The target was the Veg protein from the Terrabacteria group.

Target sequence: MMKQMDVNKVRNAVKSHTGKKVKVRINRGRHRIDETIGVISETYPSIFLVKTQGNSDMPVRTMSYSYTDVLTKDVQLILCR

Starting nanobody, numbered sequentially along the chain: QVQLVESGGGLVQPGGSLRLSCAASRSIDSVLYMGWYRQAPGKERESVASHRLGSPPEYADSVKGRFTISRDNAKNTVYLQMNSLKPEDTAVYYCTTRGILEEHYSWGQGTQVTVSS

Folding the sequences together gives this model.
């Protein structure tokens, strides 16, 4: 069972990096790992938003992730240098 | 880079206890993963105990019920309590951590544990 204090630690870390560029790594199963680069644009109590970089022909997309996804290994969030 | 320094190893008789400490050079409040690995001579390094935020601690079958991983955030220290030690627990023990938003694991240089009569 997931403890609220563990979620709070993730939320605080994500909130403190609002505006920063991150790589979002998602495990899709069957050894597929998708990576996207974007900026943490907003943080909310349960979720945060990342504005992803589009392709030259694609618009910027806003993606949402929950802090629990970071805890469960479904989403890895990596600060870009 | 976070620096990790293990301590608390030594020579102990079978059935004895040791507590390993892993001091971190920076705050561990936002550590996502902490773990203890060990490597005996001529063997590959193996996971002994680990804890990821949001999950219960995990242990190798060979140490379940005898070893306990813990942390003290105020002291920036990760611990491994080892009870009922056996000769097969003899190894160099390594601490590792990875923080939220970090790409790489940090590793200590290890501390020797020798269980022998």

All structures were modeled, so every effect on binding described here is a prediction rather than a measurement.

## Mutant 1: R52F and G54E

Together, the CDR2 replacements R52F and G54E were predicted to weaken binding greatly. In the starting binder, Arg52 had hydrogen-bonded to the backbone of target Val70 and Leu71 and rested against Lys73, while the Gly54 backbone bonded to target Asp6. The mutant had no reliable binding pose. Phenylalanine cannot donate arginine's hydrogen bonds, and glutamate might repel Asp6, but these effects were not separated.

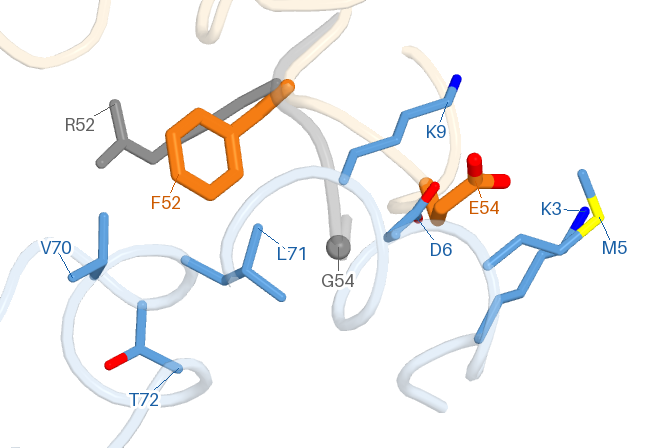
R52F and G54E laid onto the earlier pose near target Asp6, Val70 and Leu71, with old side chains gray, new ones orange and target residues blue. The close-ups each come from a single predicted structure, whose polar contacts are dashed; some don't hold up in repeat predictions, and the text doesn't count them.

## Mutant 2: Y105E

With Y105E in CDR3, the binder ranked higher and became the running best. Neither tyrosine nor glutamate touched the target consistently, so contacts at this position did not explain the gain.

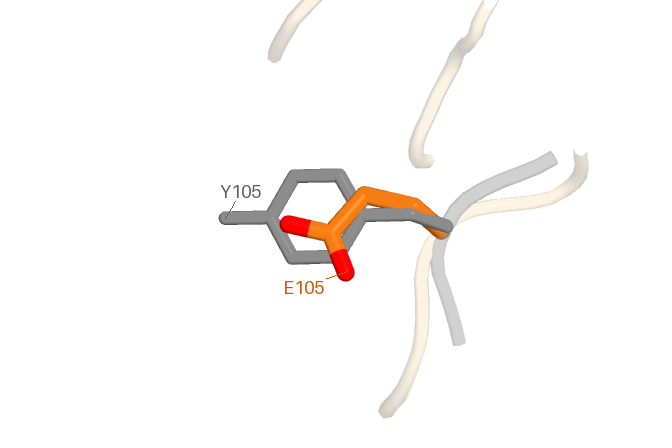
Y105E, with no target residue close enough to draw.

## Mutant 3: L101Y

The CDR3 replacement L101Y was predicted to be strongly deleterious. Binder Leu101 had nestled against target His17 and Leu77, pairing its backbone with that of Leu79. Tyrosine yielded no dependable pose, perhaps because its ring and polar hydroxyl fitted poorly into this largely hydrophobic site.

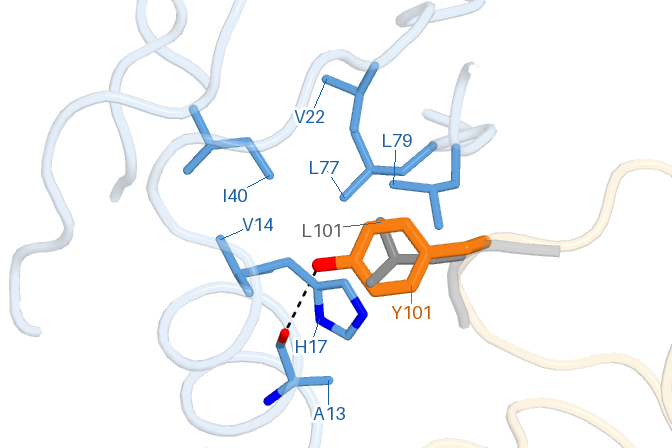
L101Y near target His17, Leu77 and Leu79.

## Mutant 4: G54M

G54M alone ranked far below the running best. Methionine kept the backbone hydrogen bond to target Asp6, added another to Lys3, and lay against both residues and Leu71. Binder Leu32 also gained contact with target Leu71, while binder Leu53 lost its contact with target Lys9. The added contacts left so large a decline unexplained.

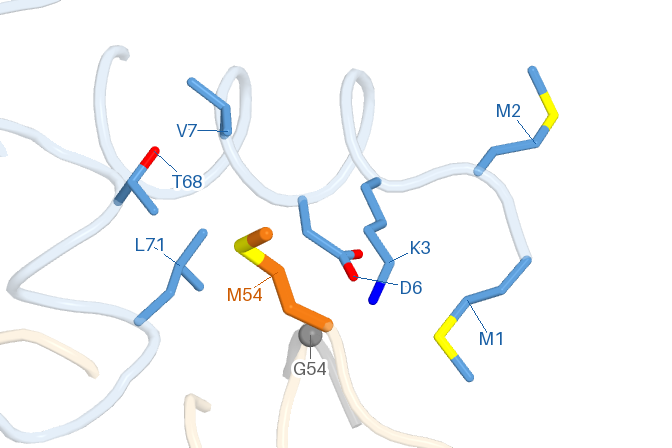
G54M near target Lys3, Asp6 and Leu71.

## Mutant 5: L32Y and G54M

Combining L32Y in CDR1 with G54M was expected to hurt. Binder Leu32 had only grazed target Val70 and Leu71, whereas tyrosine bonded to the Val70 backbone and leaned on Lys73. Binder Met54 touched target Leu71 and kept the Asp6 bond, and binder Ser30 gained a bond to the target's Lys9 backbone. However, the binder's Arg52 lost its hydrogen bonds and packing, and its Arg98 approached the similarly charged target Lys73. The deficit was smaller than with G54M alone, suggesting some benefit from tyrosine.

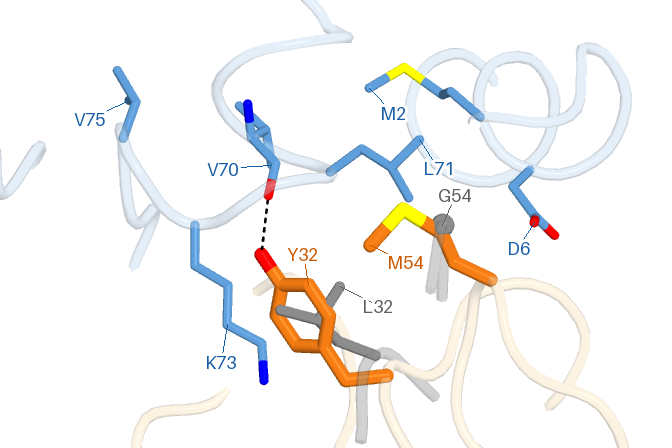
L32Y and G54M near target Asp6, Val70, Leu71 and Lys73.

## Mutant 6: L53Y, L101V and E103T

A mutant carrying L53Y, L101V and E103T was much less likely to bind, by the model. Binder Leu53 had covered target Asp6, Lys9 and Leu71, while binder Glu103 had formed a salt bridge with target Arg25, bonded through its backbone to Gln76 and touched Ile78. No credible pose remained. Losing that charge and shortening Leu101 could both have contributed.

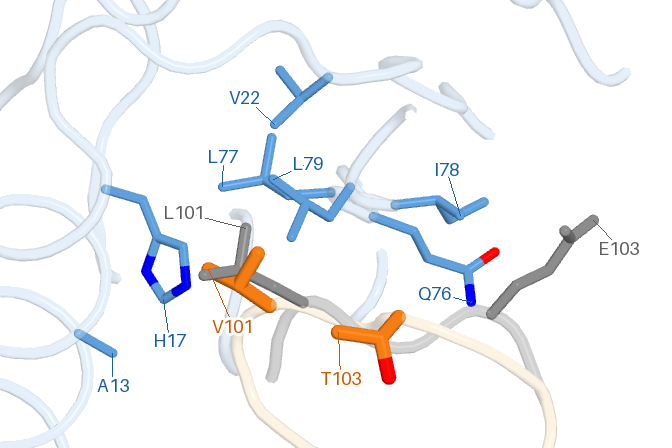
L101V and E103T near target His17, Leu77 and Ile78.

## Mutant 7: P57S

P57S in CDR2 was predicted to be neutral and was not retained. Neither residue made lasting contact with the target, consistent with a tolerant position.

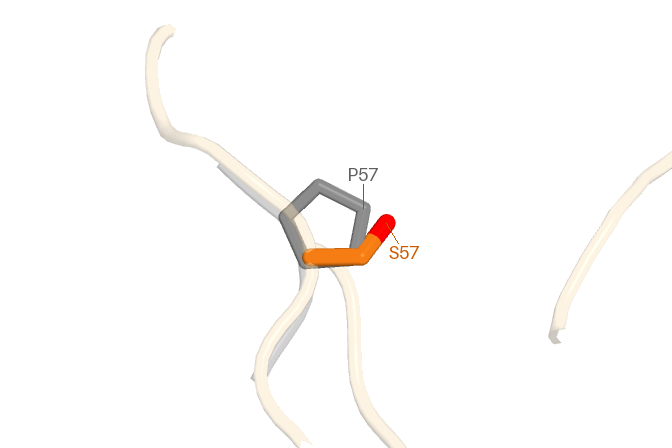
P57S, with no target residue within drawing range.

## Mutant 8: D29G, S30G and L101F

The combination of D29G, S30G and L101F ranked lower. In CDR1, position 29 still only brushed target Lys9, and position 30 remained free. Binder Phe101 kept leucine's contacts and also reached target Ala13, Val14, Val22 and Ile40. Yet the binder's Ile100 lost contact with Ala13, and its Arg52 lost the Val70 bond, so the ring may have displaced other parts of the interface.

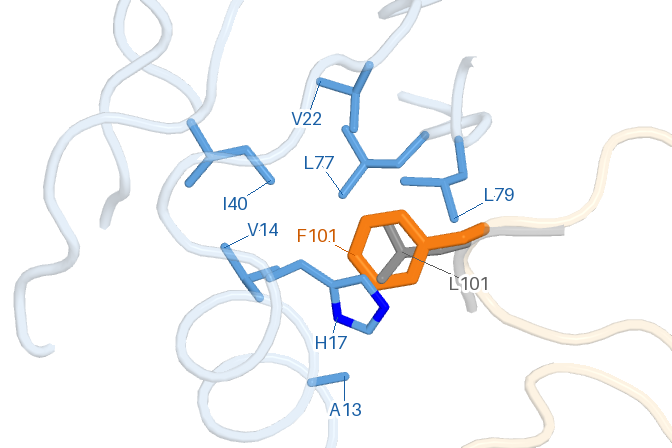
L101F among target Ala13, Val14, His17, Val22, Ile40 and Leu77.

## Mutant 9: L53Y, I100L and L101F

L53Y, I100L and L101F were jointly predicted to weaken binding. Binder Tyr53 preserved leucine's contacts, and binder Leu100 touched target Val10 and Ala13 as isoleucine had. Phe101 again packed more broadly, but the binder's Arg52 lost its bonds to target Val70 and Leu71, and its Arg98 neared target Lys73. These changes may have outweighed the extra packing.

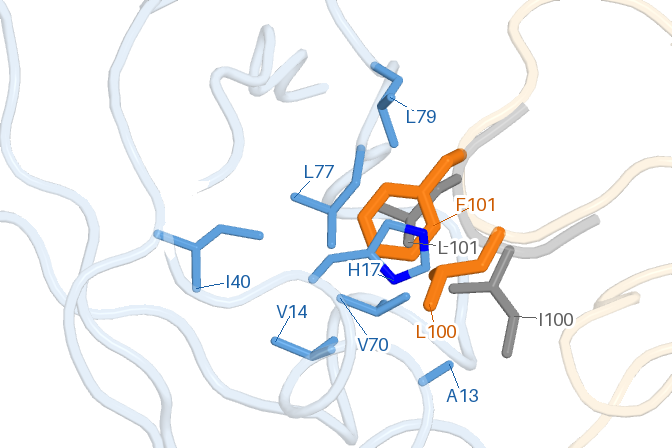
I100L and L101F near target Ala13, His17 and Leu77.

## Mutant 10: D29L, R52H and E103Y

Introducing D29L, R52H and E103Y was expected to hurt severely. The model found no convincing pose. Binder Asp29 had contributed little contact, but histidine probably lacked Arg52's reach to the target backbone, and tyrosine could not reproduce Glu103's salt bridge with target Arg25.

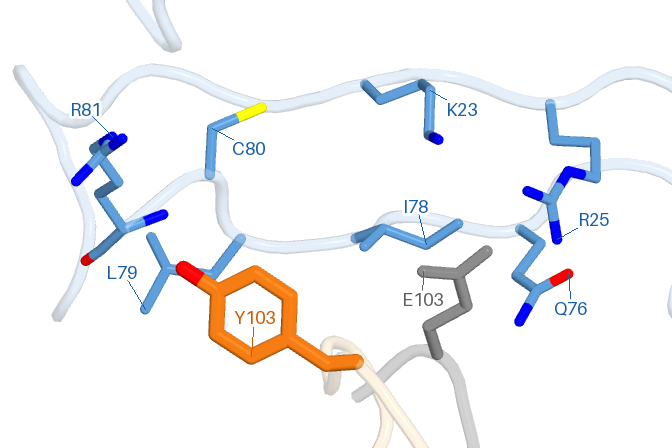
E103Y laid onto the earlier pose near target Arg25, Gln76 and Ile78.

## Mutant 11: D29S and R98H

The binder ranked far lower with D29S and the CDR3 replacement R98H. Its Asp29 and Arg98 had only skimmed target Lys9 and Gln76, respectively. Such light contacts did not explain why the mutant lacked a reliable pose.

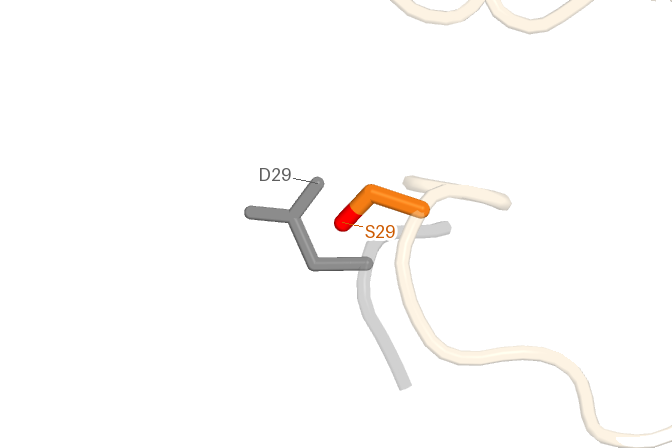
D29S, with no target residue near enough to show.

## Mutant 12: L101W

On its own, L101W was predicted to weaken binding sharply. Tryptophan retained leucine's contacts and added packing against target Ala13, Val14, Ile40 and Leu79, while the backbone of binder Glu102 bonded to target Gln76. As in mutant 8, the binder's Ile100 lost target Ala13 and its Arg52 lost the Val70 bond. The site appeared to admit a large ring only at the expense of the surrounding fit.

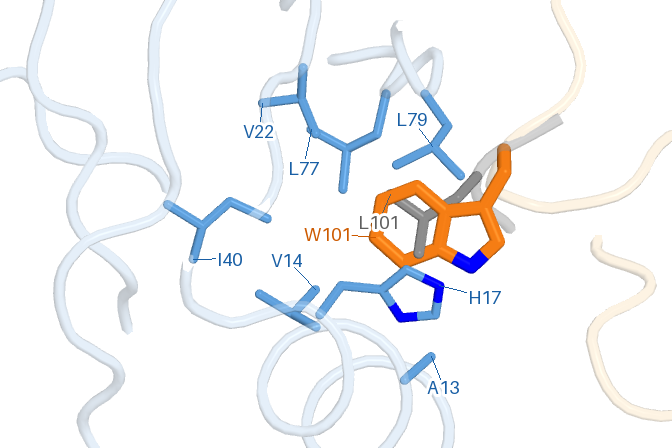
L101W among target Ala13, Val14, His17, Ile40 and Leu77.

## Mutant 13: S30G, L32W and P56G

S30G, L32W and P56G together were predicted to be beneficial, and all three joined Y105E in the running best. Where binder Leu32 had made only glancing contact, tryptophan settled against target Val70, Leu71 and Lys73. Positions 30 and 56 made no steady contact before or after, but binder Asp29 gained a salt bridge with target Lys9. The binder's Arg52 gave up its bonds to Val70 and Leu71, along with its unfavorable proximity to Lys73. The broad indole ring plausibly compensated for those bonds, although the glycines may also have helped by altering the loops.

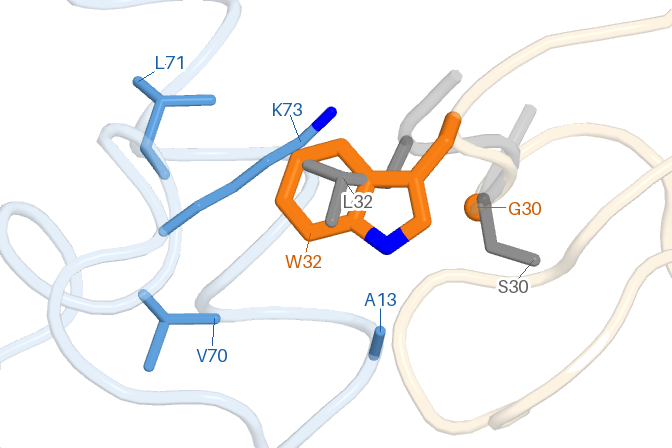
L32W and S30G, shown with target Ala13, Val70, Leu71 and Lys73.

## Mutant 14: G54M and P57S

Adding G54M and P57S made the design more likely to bind, by the model, and both were carried forward. Binder Gly54 had by now only grazed target Asp6, whereas methionine packed against Asp6 and Leu71. Position 57 remained out of contact. Because G54M had ranked far lower alone, its value apparently depended on context, perhaps on Trp32 or on the removal of the nearby prolines.

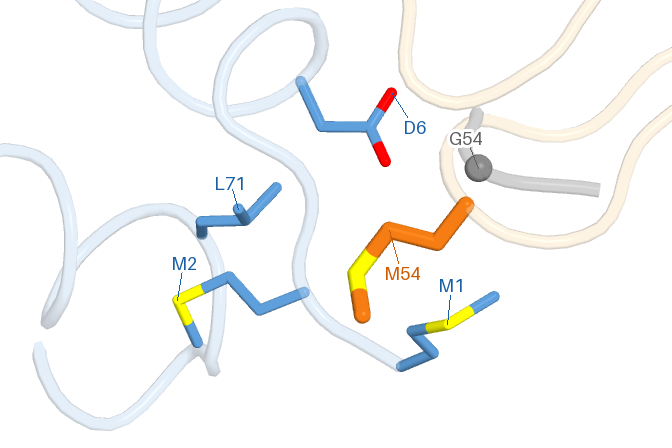
G54M near target Asp6 and Leu71.

## Mutant 15: D29W and M54V

The pair D29W and M54V was predicted to be highly deleterious. No trustworthy pose emerged. Tryptophan removed the charge that paired with target Lys9, and the shorter valine may have been unable to span target Asp6 and Leu71.

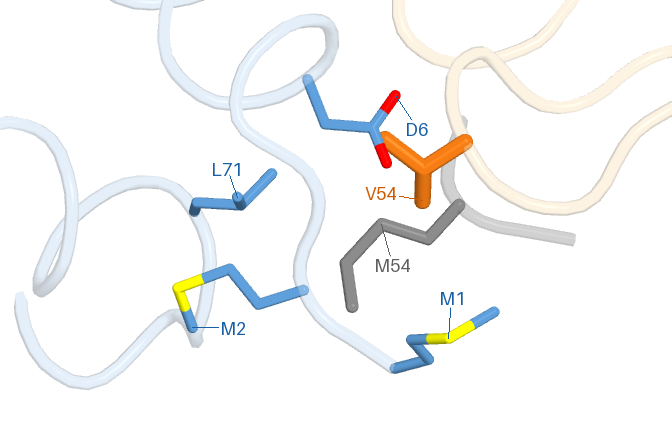
M54V laid onto the earlier pose near target Asp6 and Leu71.

## Mutant 16: L53V, I100P and L101V

With L53V, I100P and L101V, the design fell far below the running best. The original residues had all packed against the target, and the mutant could not be placed reliably. Both valines shortened hydrophobic side chains, while proline may have distorted CDR3 beside its backbone pairing with target Leu79.

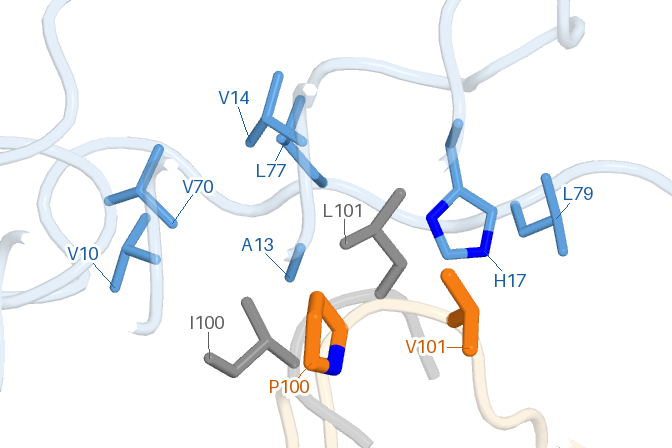
I100P and L101V laid onto the earlier pose near target Val10, Ala13, His17 and Leu77.

## Mutant 17: D29K, I100M and L101F

D29K, I100M and L101F were together expected to hurt substantially. The binding pose became uncertain. Lysine would replace the attraction to target Lys9 with repulsion, and the CDR3 replacements might have disturbed the fit around target Ala13, but none was isolated.

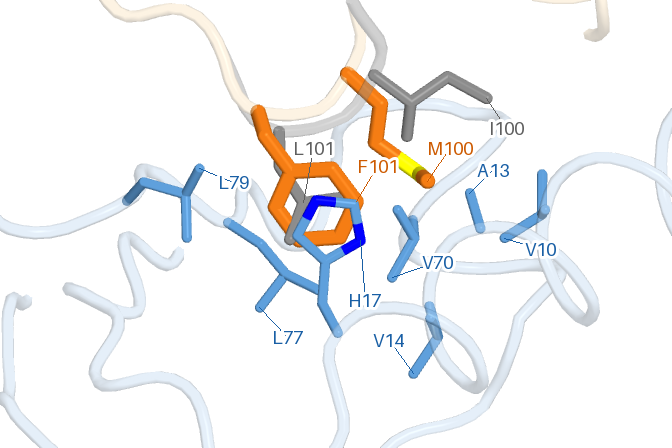
I100M and L101F near target Val10, Ala13, His17 and Leu77.

## Mutant 18: D29P

The single replacement D29P made binding far less likely, by the model. Binder residue 29 lost its salt bridge with target Lys9 and instead lay against Ala13, Ser16 and His17. Relieving the like-charge approach of binder framework Arg71 to Lys9 did not compensate. The result suggested that the salt bridge mattered, although proline could also have reshaped CDR1.

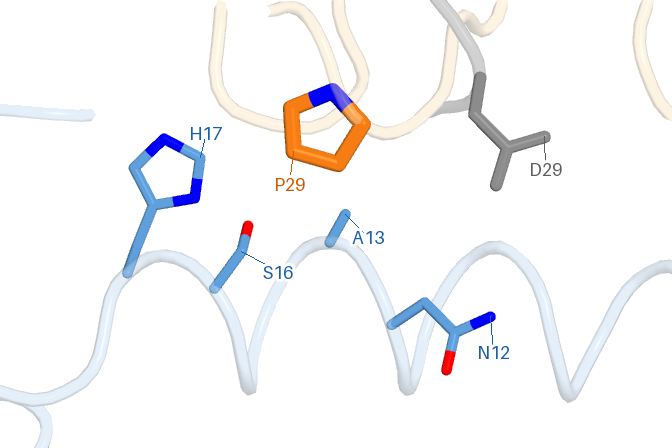
D29P, with the old binder laid onto the new pose near target Ala13, Ser16 and His17.

## Mutant 19: L53W and I100V

Finally, L53W with I100V ranked much lower. The model gave no dependable pose. Tryptophan may have crowded the surface that binder Leu53 occupied at target Asp6, Lys9 and Leu71, while valine may have loosened the hold on target Val10 and Ala13.

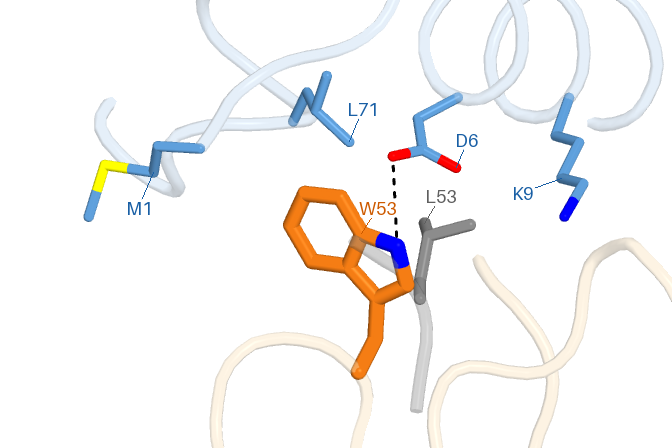
L53W near target Asp6, Lys9 and Leu71.

## What the predictions favored

The best design overall was mutant 14, carrying S30G, L32W, G54M, P56G, P57S and Y105E. It ranked far above the starting nanobody, and its interface was modeled with confidence.

Final sequence: QVQLVESGGGLVQPGGSLRLSCAASRSIDGVWYMGWYRQAPGKERESVASHRLMSGSEYADSVKGRFTISRDNAKNTVYLQMNSLKPEDTAVYYCTTRGILEEHESWGQGTQVTVSS

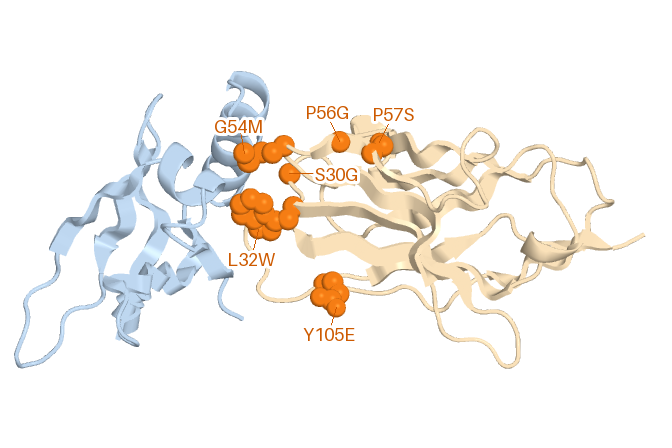
The final complex, with the target pale blue, the binder pale orange and side chains that differ from the start as orange spheres.

The predictions favored hydrophobic side chains of suitable size along the target's helices and adjoining strand. Binder Trp32 covered target Val70, Leu71 and Lys73, while binder Leu53 and Met54 shared target Asp6 and Leu71, with methionine favored only in the remodeled loops. In CDR3, Ile100 met target Val10 and Ala13, and Leu101 fitted against target Ala13, His17 and Leu77 while pairing with the Leu79 backbone. Acidic residues suited the target's positive charges, with binder Asp29 facing Lys9 and binder Glu103 facing Arg25.

The predictions argued against aromatic rings at binder position 101, even when they added contacts, and against losing either salt bridge. Shortening the aliphatic side chains at binder positions 53, 54, 100 and 101 also looked unfavorable, although that evidence, like the evidence for Glu103, came only from combined replacements.